Engineer: The target is damage-inducible protein CinA from Neisseria gonorrhoeae.

Target sequence: MDALHTIARNLTKKRQTVSCAESCTGGMLAAAFTSVAGSSQWFDQSFVTYSNKAKEYRLGVLPETLLEHGAVSRQTVYEMARGAKAVAQADYAVGISGIAGPGGGESKPVGTVWFGFAFPGGSCEAMRRFDGNRESVRAQAVAFALERLAGLVENGGDAV

Starting minibinder: MSEEQREYERRLRELLRAIRENPGDPRLWYIFMRLLDAFGERFGDEEMFDAFLREFVRIIQRR

This is the structural model for those sequences.
């Protein structure tokens, strides 16, 4: 069973919801959610926070966090995910921020993507460095986010 | 709810009140978030955590 169908089945069964905050993926994760028929039962809104200002004002990401750690960091995606969960009043939320390329940033390698996950049992973060061009990095980031989210919803929100 | 949890909640509400009075001053934002993170780790009250965070975001959005 693929990640999207696992997410949809478990959230529908438990009457729970998910949201997300996307930077480098530009709304592609939300699009993946809405590609599933009946997704309005468990997905109602999300946030494309492409600029640092949007992360601050939409999700409450601290200016100090962005200044000290950059937008592509464990601390930023933690705050993005928690902010998205709180503002959307969701049971789960995913934050994604990364460097899709071709240009680099923040003295971090192209392909670096951080993920934040907020769930009923708490939160966790992950980092991956993906190979490929900009389009491929963004697609791999969405796939990774879906796989990790599927694991979390299947386990009832316990970190794995 | 424990007396300790009530104390944290009172202090968080006081910080939100102070932030409302000076919403463009980020010095209190950091203090609020540090206390909120500590609250979440200590008590695990996810509903209250999210409620405090949501109110904080509403305050700064009005800027």
């Amino acid at each position: 069973m693929d990640a999207l169908h696992t997410i949809a089945r478990n959230l529908t069964k438990k009457r729970q919801t998910v949201s997300c905050a996307e930077s480098c993926t530009g709304g592609m994760l939300a699009a993946a959610f809405t590609s599933v028929a009946g997704s309005s039962q468990w997905f109602d809104q999300s946030f494309v926070t492409y600029s640092n200002k949007a992360k601050e004002y939409r999700l409450g990401v601290l200016p100090e966090t962005l200044l000290e750690h950059g937008a592509v960091s464990r601390q930023t995606v933690y705050e993005m995910a928690r902010g998205a969960k709180a503002v959307a009043q969701a049971d789960y939320a995913v934050g994604i921020s990364g460097i899709a390329g071709p240009g680099g940033g923040e003295s971090k390698p192209v392909g670096t993507v951080w993920f934040g996950f907020a769930f009923p049992g708490g939160s966790c973060e992950a980092m991956r460095r993906f190979d490929g061009n900009r389009e491929s990095v963004r697609a791999q980031a969405v796939a990774f986010a879906l796989e990790r989210l599927a694991g979390l919803v299947e386990n009832g929100g316990d970190a794995v | 709810m424990s007396e300790e949890q009530r104390e944290y909640e009172r202090r968080l509400r006081e910080l939100l009140r102070a932030i409302r009075e000076n919403p463009g001053d980020p010095r209190l934002w950091y203090i609020f978030m540090r206390l909120l993170d500590a609250f979440g780790e200590r008590f695990g009250d996810e509903e209250m955590f999210d409620a405090f965070l949501r109110e904080f975001v509403r305050i700064i959005q009005r800027r």

Analyst: All the structures and outcomes discussed here are computed predictions, not experimental measurements.

Engineer: The first round makes Y30T, in the binder's second helix. What happens?

Analyst: Predicted affinity falls sharply. Y30 rests against target E64, and with threonine the binder has no reliable placement. The shorter side chain may fail to cover the surface that the ring does. The starting design remains the parent, the best so far, on which the next substitution is made.

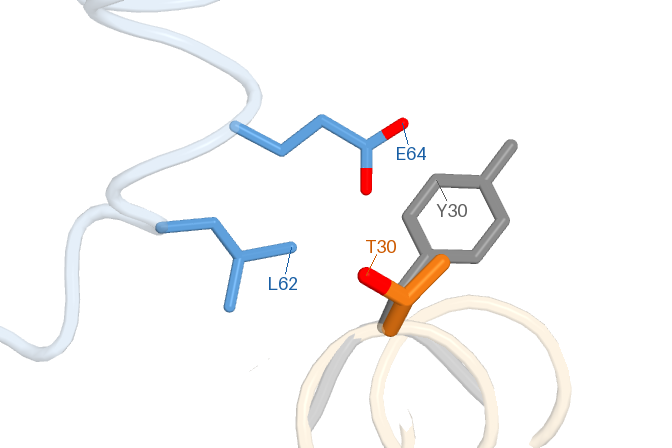
Y30T overlaid on the parent's pose, with the old side chain gray, the new one orange, and target L62 and E64 blue. Each close-up shows one of several predicted models, with close polar atoms joined by dashes; a bond that most other predictions lack is treated as absent in the text.

Engineer: What about R63Q, at the binder's C-terminus?

Analyst: Predicted binding is greatly reduced. R63 only grazes target Y57, yet the glutamine variant cannot be placed with confidence. So faint a contact does not explain the loss.

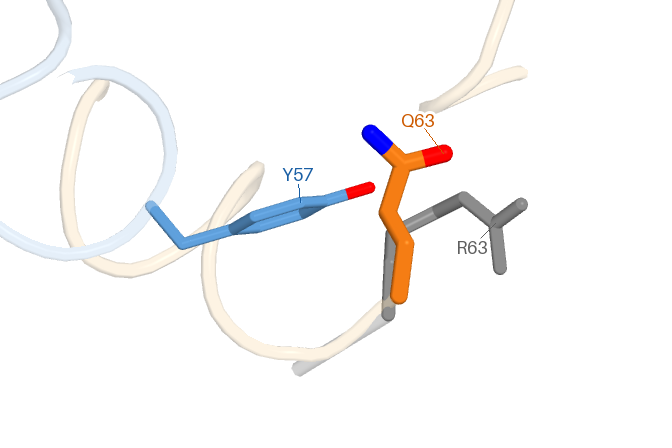
R63Q overlaid on the parent's pose, with target Y57.

Engineer: And F56T, in the third helix?

Analyst: It is predicted to be very harmful. F56 lies against target G60, and with threonine the binding arrangement becomes uncertain. Glycine leaves its backbone accessible to a broad ring, which a small, branched side chain probably cannot replace.

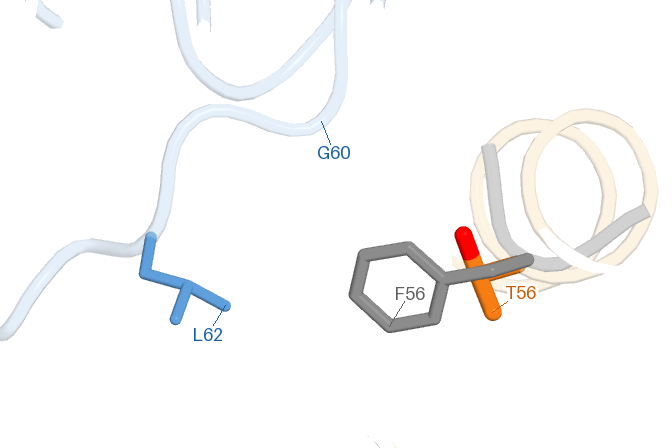
F56T with target G60 and L62.

Engineer: How do R54Q and Q61M fare together, on that same helix?

Analyst: Predicted affinity is much lower. R54 hydrogen-bonds to the backbone of target A86 and leans on A86, V87 and Q89, while binder Q61 hydrogen-bonds to the backbone of target Y57. The variant finds no dependable position. Glutamine shortens the reach at 54 and methionine cannot donate a side-chain hydrogen bond at 61, but neither can be blamed separately.

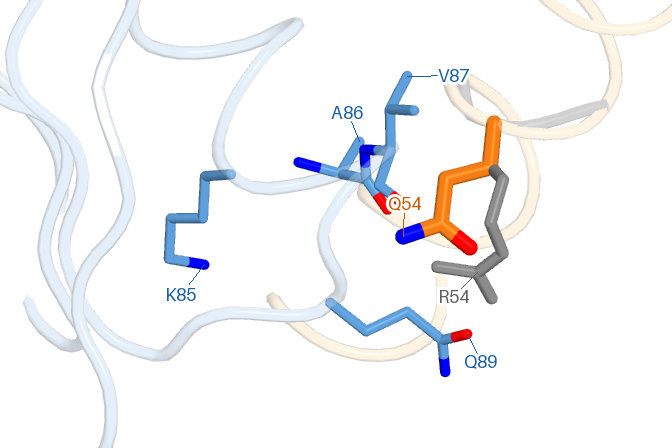
R54Q overlaid on the parent's pose, with target K85, A86, V87 and Q89.

Engineer: Back at the terminus, what does R63T do?

Analyst: Predicted affinity falls steeply. Threonine brushes target Y57 much as arginine does, but elsewhere binder D37 loses its hydrogen bond to target Y78, and binder E46 and D50 lose their salt bridges to target R82. Those losses may account for the result, though why they follow from a terminal substitution is unclear.

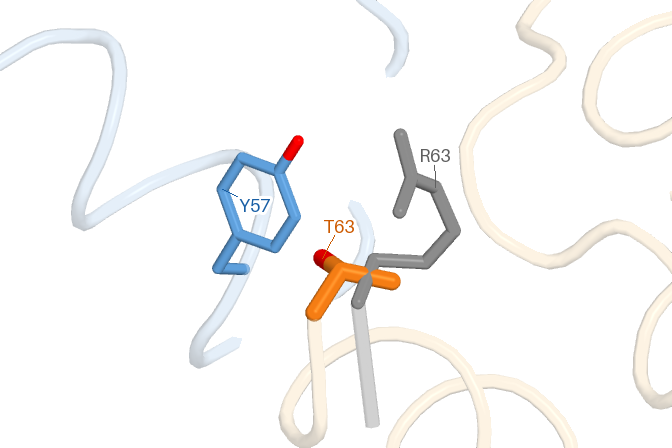
R63T with target Y57.

Engineer: Next is F49Y, in the third helix.

Analyst: That leaves predicted binding strongly reduced. F49 sits against target R82, and no convincing complex emerges with tyrosine. The only addition is a hydroxyl, so this spot may lack the room or the hydrogen-bond partner for it.

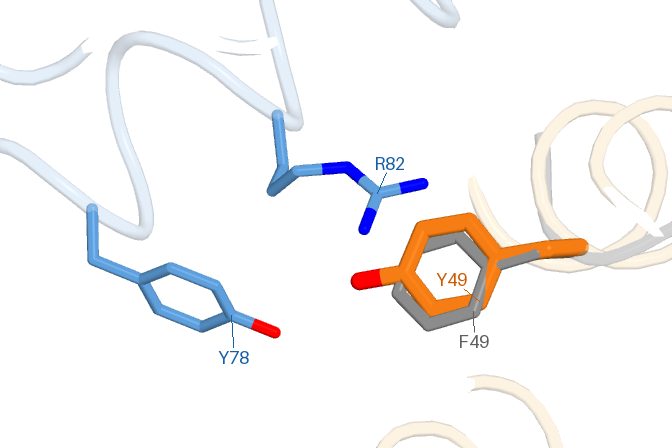
F49Y overlaid on the parent's pose, with target Y78 and R82.

Engineer: Suppose F49Y comes with D37E, in the second helix?

Analyst: The pair is also predicted to be very harmful. D37 touches and hydrogen-bonds to target Y78, whereas the variant's placement is unresolved. Glutamate keeps the charge and extends it by a carbon, but F49Y is already damaging alone, so this says little about D37E.

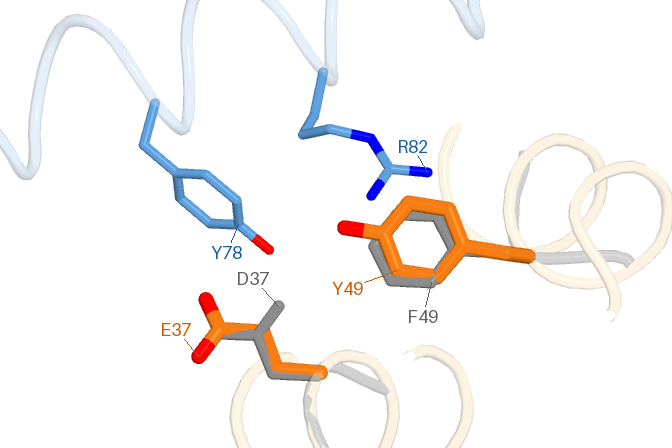
D37E and F49Y overlaid on the parent's pose, with target Y78 and R82.

Engineer: What comes of Y30E?

Analyst: A much lower predicted affinity. Tyrosine's contact with target E64 gives way to a glancing one with target Q89, and binder F56 comes off target G60, which suggests that the binder shifts. Repulsion between the new glutamate and E64 could contribute.

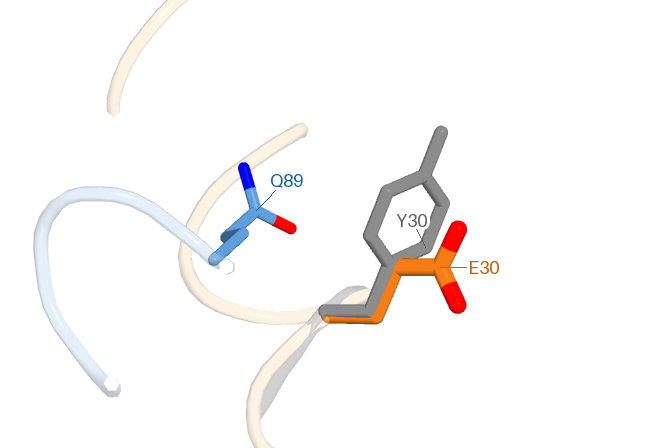
Y30E with target Q89, the parent overlaid on the variant's pose.

Engineer: And its neighbor, W29Q?

Analyst: Predicted affinity rises. Tryptophan presses against target P63, while glutamine only skims L62 and P63. Lighter contact does not obviously explain a gain, though a smaller polar side chain may be easier to accommodate there. The W29Q design becomes the parent.

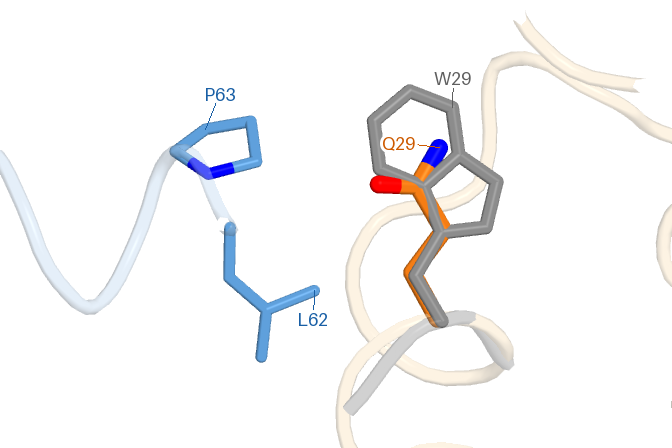
W29Q with target L62 and P63.

Engineer: On that parent, the next round combines F49A and Q61R.

Analyst: Predicted binding is reduced by a wide margin. Alanine gives up the ring's contact with target R82 and keeps no consistent partner. Q61 touches target Y57 and bonds to its backbone, whereas R61 puts a positive charge near target R58.

The surrounding contacts also rearrange. Binder E46 and D50 lose their salt bridges to R82, while binder D37 gains one and stops resting on target Y78. E46 instead meets target P120 and hydrogen-bonds to the backbone of G121. The ring may help organize the acids around R82, but this round alone cannot separate the substitutions.

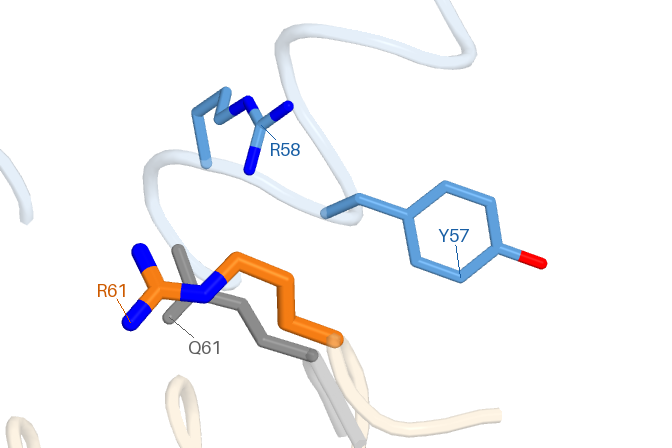
Q61R with target Y57 and R58.

Engineer: What if F49A is paired with E46N, a helical turn away?

Analyst: Predicted affinity is far lower, and there is no trustworthy binding position. Both original residues engage target R82, E46 through a salt bridge and F49 through packing. Removing the charge and the ring together plausibly leaves that arginine poorly held.

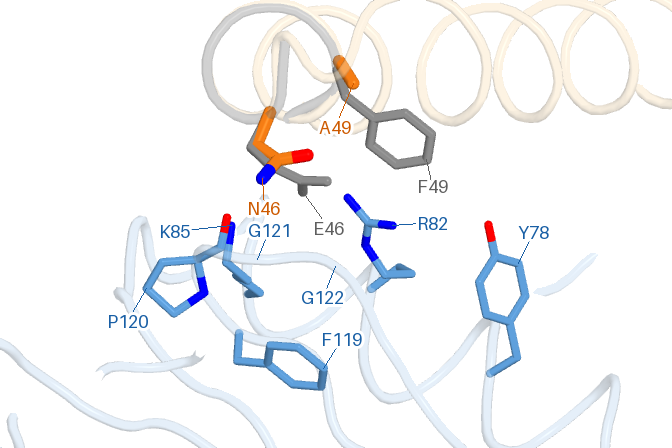
E46N and F49A overlaid on the parent's pose, with target residues including Y78, R82, K85 and P120.

Engineer: How does M33R do, in the second helix?

Analyst: Predicted binding is improved. Methionine contacts target L62. Arginine keeps that contact and also lies along target E79, forming a salt bridge with it. Its hydrocarbon stem seems to suit the leucine while its charged tip reaches the acid. M33R is carried forward with W29Q.

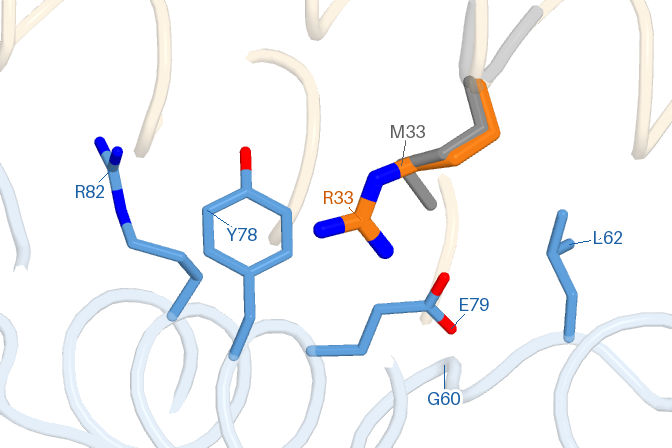
M33R with target G60, L62, Y78, E79 and R82.

Engineer: Then R33A, with I60L in the third helix?

Analyst: Together they are predicted to be highly harmful, and the binder's placement becomes doubtful. Alanine has neither the reach nor the charge that R33 brings to target L62 and E79. Binder I60 only lightly meets target E56, Y57 and G60, but its change of shape could matter too.

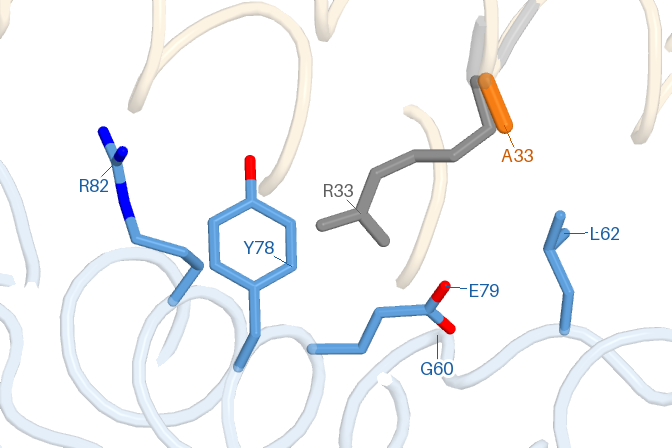
R33A overlaid on the parent's pose, with target residues including L62 and E79.

Engineer: And R33V by itself?

Analyst: Predicted affinity falls a long way, again without a well-defined complex. Valine is hydrophobic but probably too short to span target L62 and E79 as arginine does. Its branching near the backbone is also less favorable in a helix.

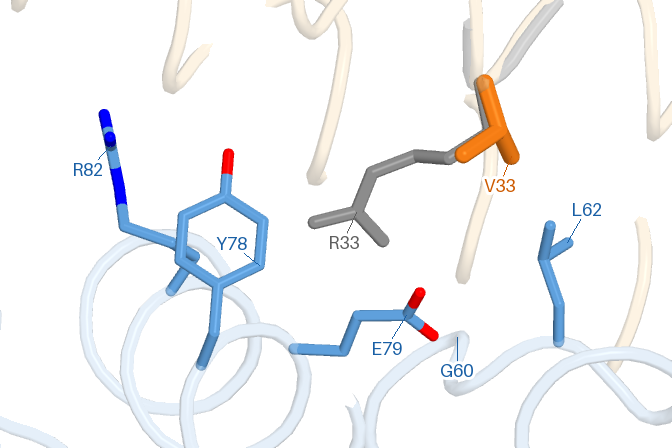
R33V overlaid on the parent's pose, with target residues including L62 and E79.

Engineer: What does Q61R do alone?

Analyst: Predicted binding is essentially unchanged, so the parent keeps Q61. Glutamine's packing and backbone hydrogen bond with target Y57 are replaced by a like charge near target R58, while binder R54 gains contact with target V87, perhaps compensating. This points to F49A as the likelier cause of their joint loss earlier, although the parent has since changed.

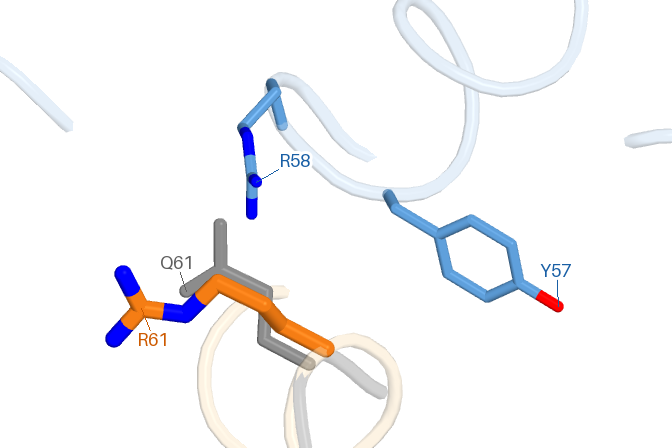
Q61R with target Y57 and R58.

Engineer: This round brings Y30T and R33Y together.

Analyst: Predicted affinity is higher, and both enter the parent. Where Y30 rests on target E64, threonine just brushes L62 and E64. Y33 keeps contact with target L62 and E79 without the salt bridge, suggesting that reach matters more than charge there. Y30T was predicted to be very harmful in the starting design, so its effect appears to depend on its neighbors. A ring at 33 may make one at 30 unnecessary, but Q29 is also present now, and neither substitution can take the credit alone.

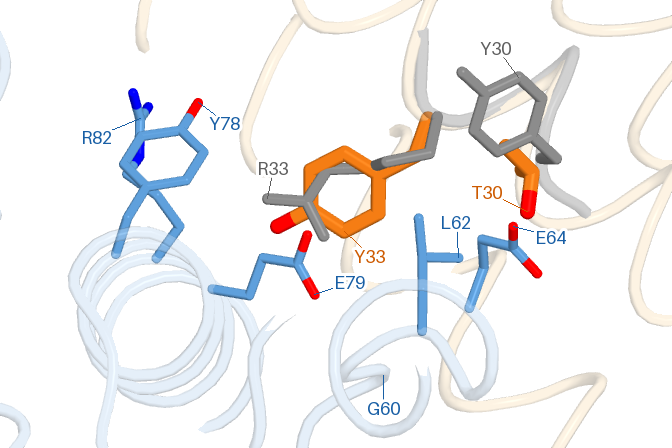
Y30T and R33Y with target residues including L62, E64 and E79.

Engineer: What about Y33M, restoring the original residue?

Analyst: Predicted binding is markedly reduced, so Y33 stays. Methionine holds on to target L62 but loses E79. That supports the idea that position 33 does best when it covers both.

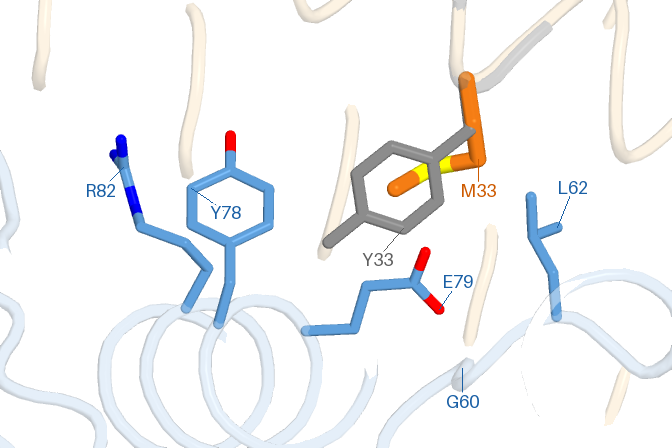
Y33M with target G60, L62, Y78, E79 and R82.

Engineer: And L53M, in the third helix?

Analyst: It is predicted to be harmless, with no clear gain. Leucine nestles against target R82 and A86, and methionine against G83 and A86. Either hydrophobic side chain appears to fill this space adequately, and the parent retains leucine.

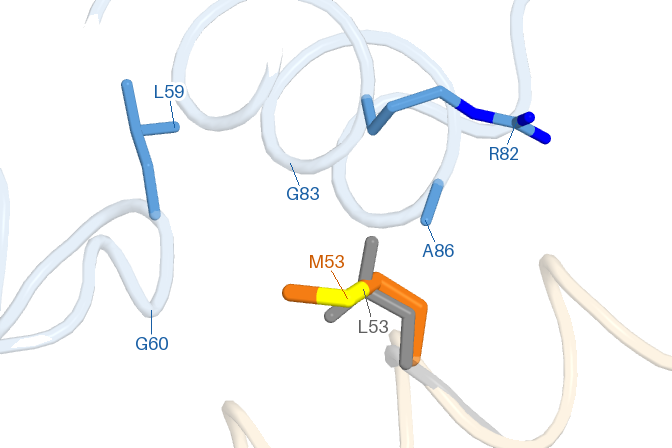
L53M with target L59, G60, R82, G83 and A86.

Engineer: What happens next door with R54A?

Analyst: Predicted affinity stays about level. Arginine touches target A86 and Q89, hydrogen-bonding to Q89 and to the A86 backbone, and alanine keeps only the packing against A86. Meanwhile binder R34 gains a salt bridge to target E64, which may offset the loss. R54 looks dispensable in this parent, so reach alone is a doubtful explanation for the earlier R54Q and Q61M result. R54A is not carried forward.

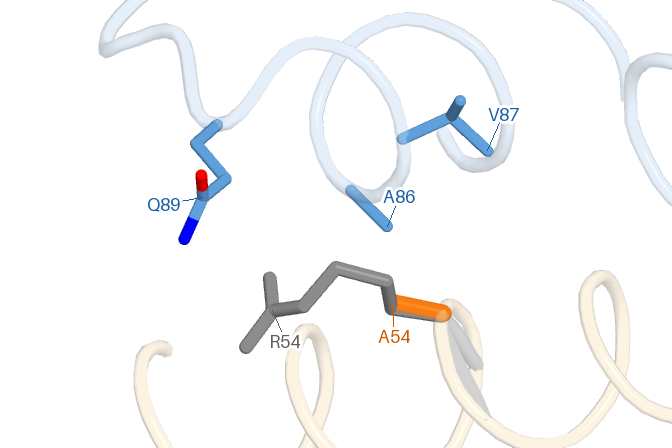
R54A with target A86, V87 and Q89.

Engineer: Which design is best overall?

Analyst: The one carrying W29Q, Y30T and M33Y. Its predicted affinity is far higher than the starting design's, and its interface is modelled with confidence.

Final sequence: MSEEQREYERRLRELLRAIRENPGDPRLQTIFYRLLDAFGERFGDEEMFDAFLREFVRIIQRR

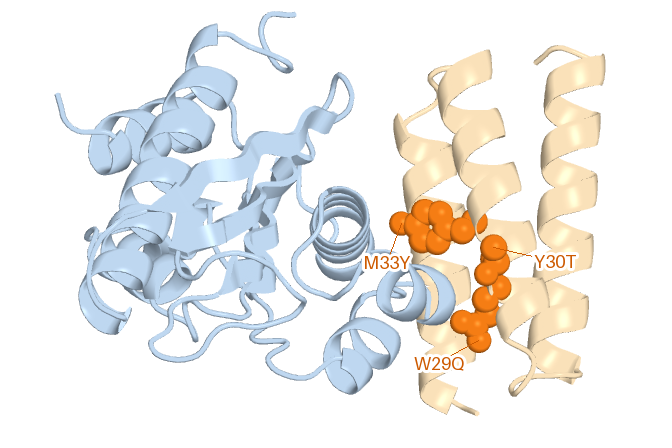
The whole final complex, with the target pale blue, the binder pale orange and the side chains that differ from the start as orange spheres.

Engineer: So what does this target want from a binder?

Analyst: The predictions favor surrounding target R82 with acids at binder positions 46 and 50 and a phenylalanine at 49. Binder D50 also pairs with target K85, and binder D37 hydrogen-bonds to target Y78. Hydrophobic contact continues along the third helix, with leucine or methionine at 53 against target A86, F56 over target G60, and V57 against target L59 and V87.

On the second helix, they favor a long side chain at 33, tyrosine or arginine, that spans target L62 and E79. Smaller polar residues at 29 and 30 work alongside Y33, with binder P26 resting on target P63. Binder I60, Q61 and R63 gather around target Y57, and arginine is the preferred residue tried at 63, while 54 and 61 show some tolerance individually.

They argue against short side chains at 33, threonine at 56, tyrosine or alanine at 49, glutamate at 30, and substitutions that pull binder E46 and D50 away from target R82.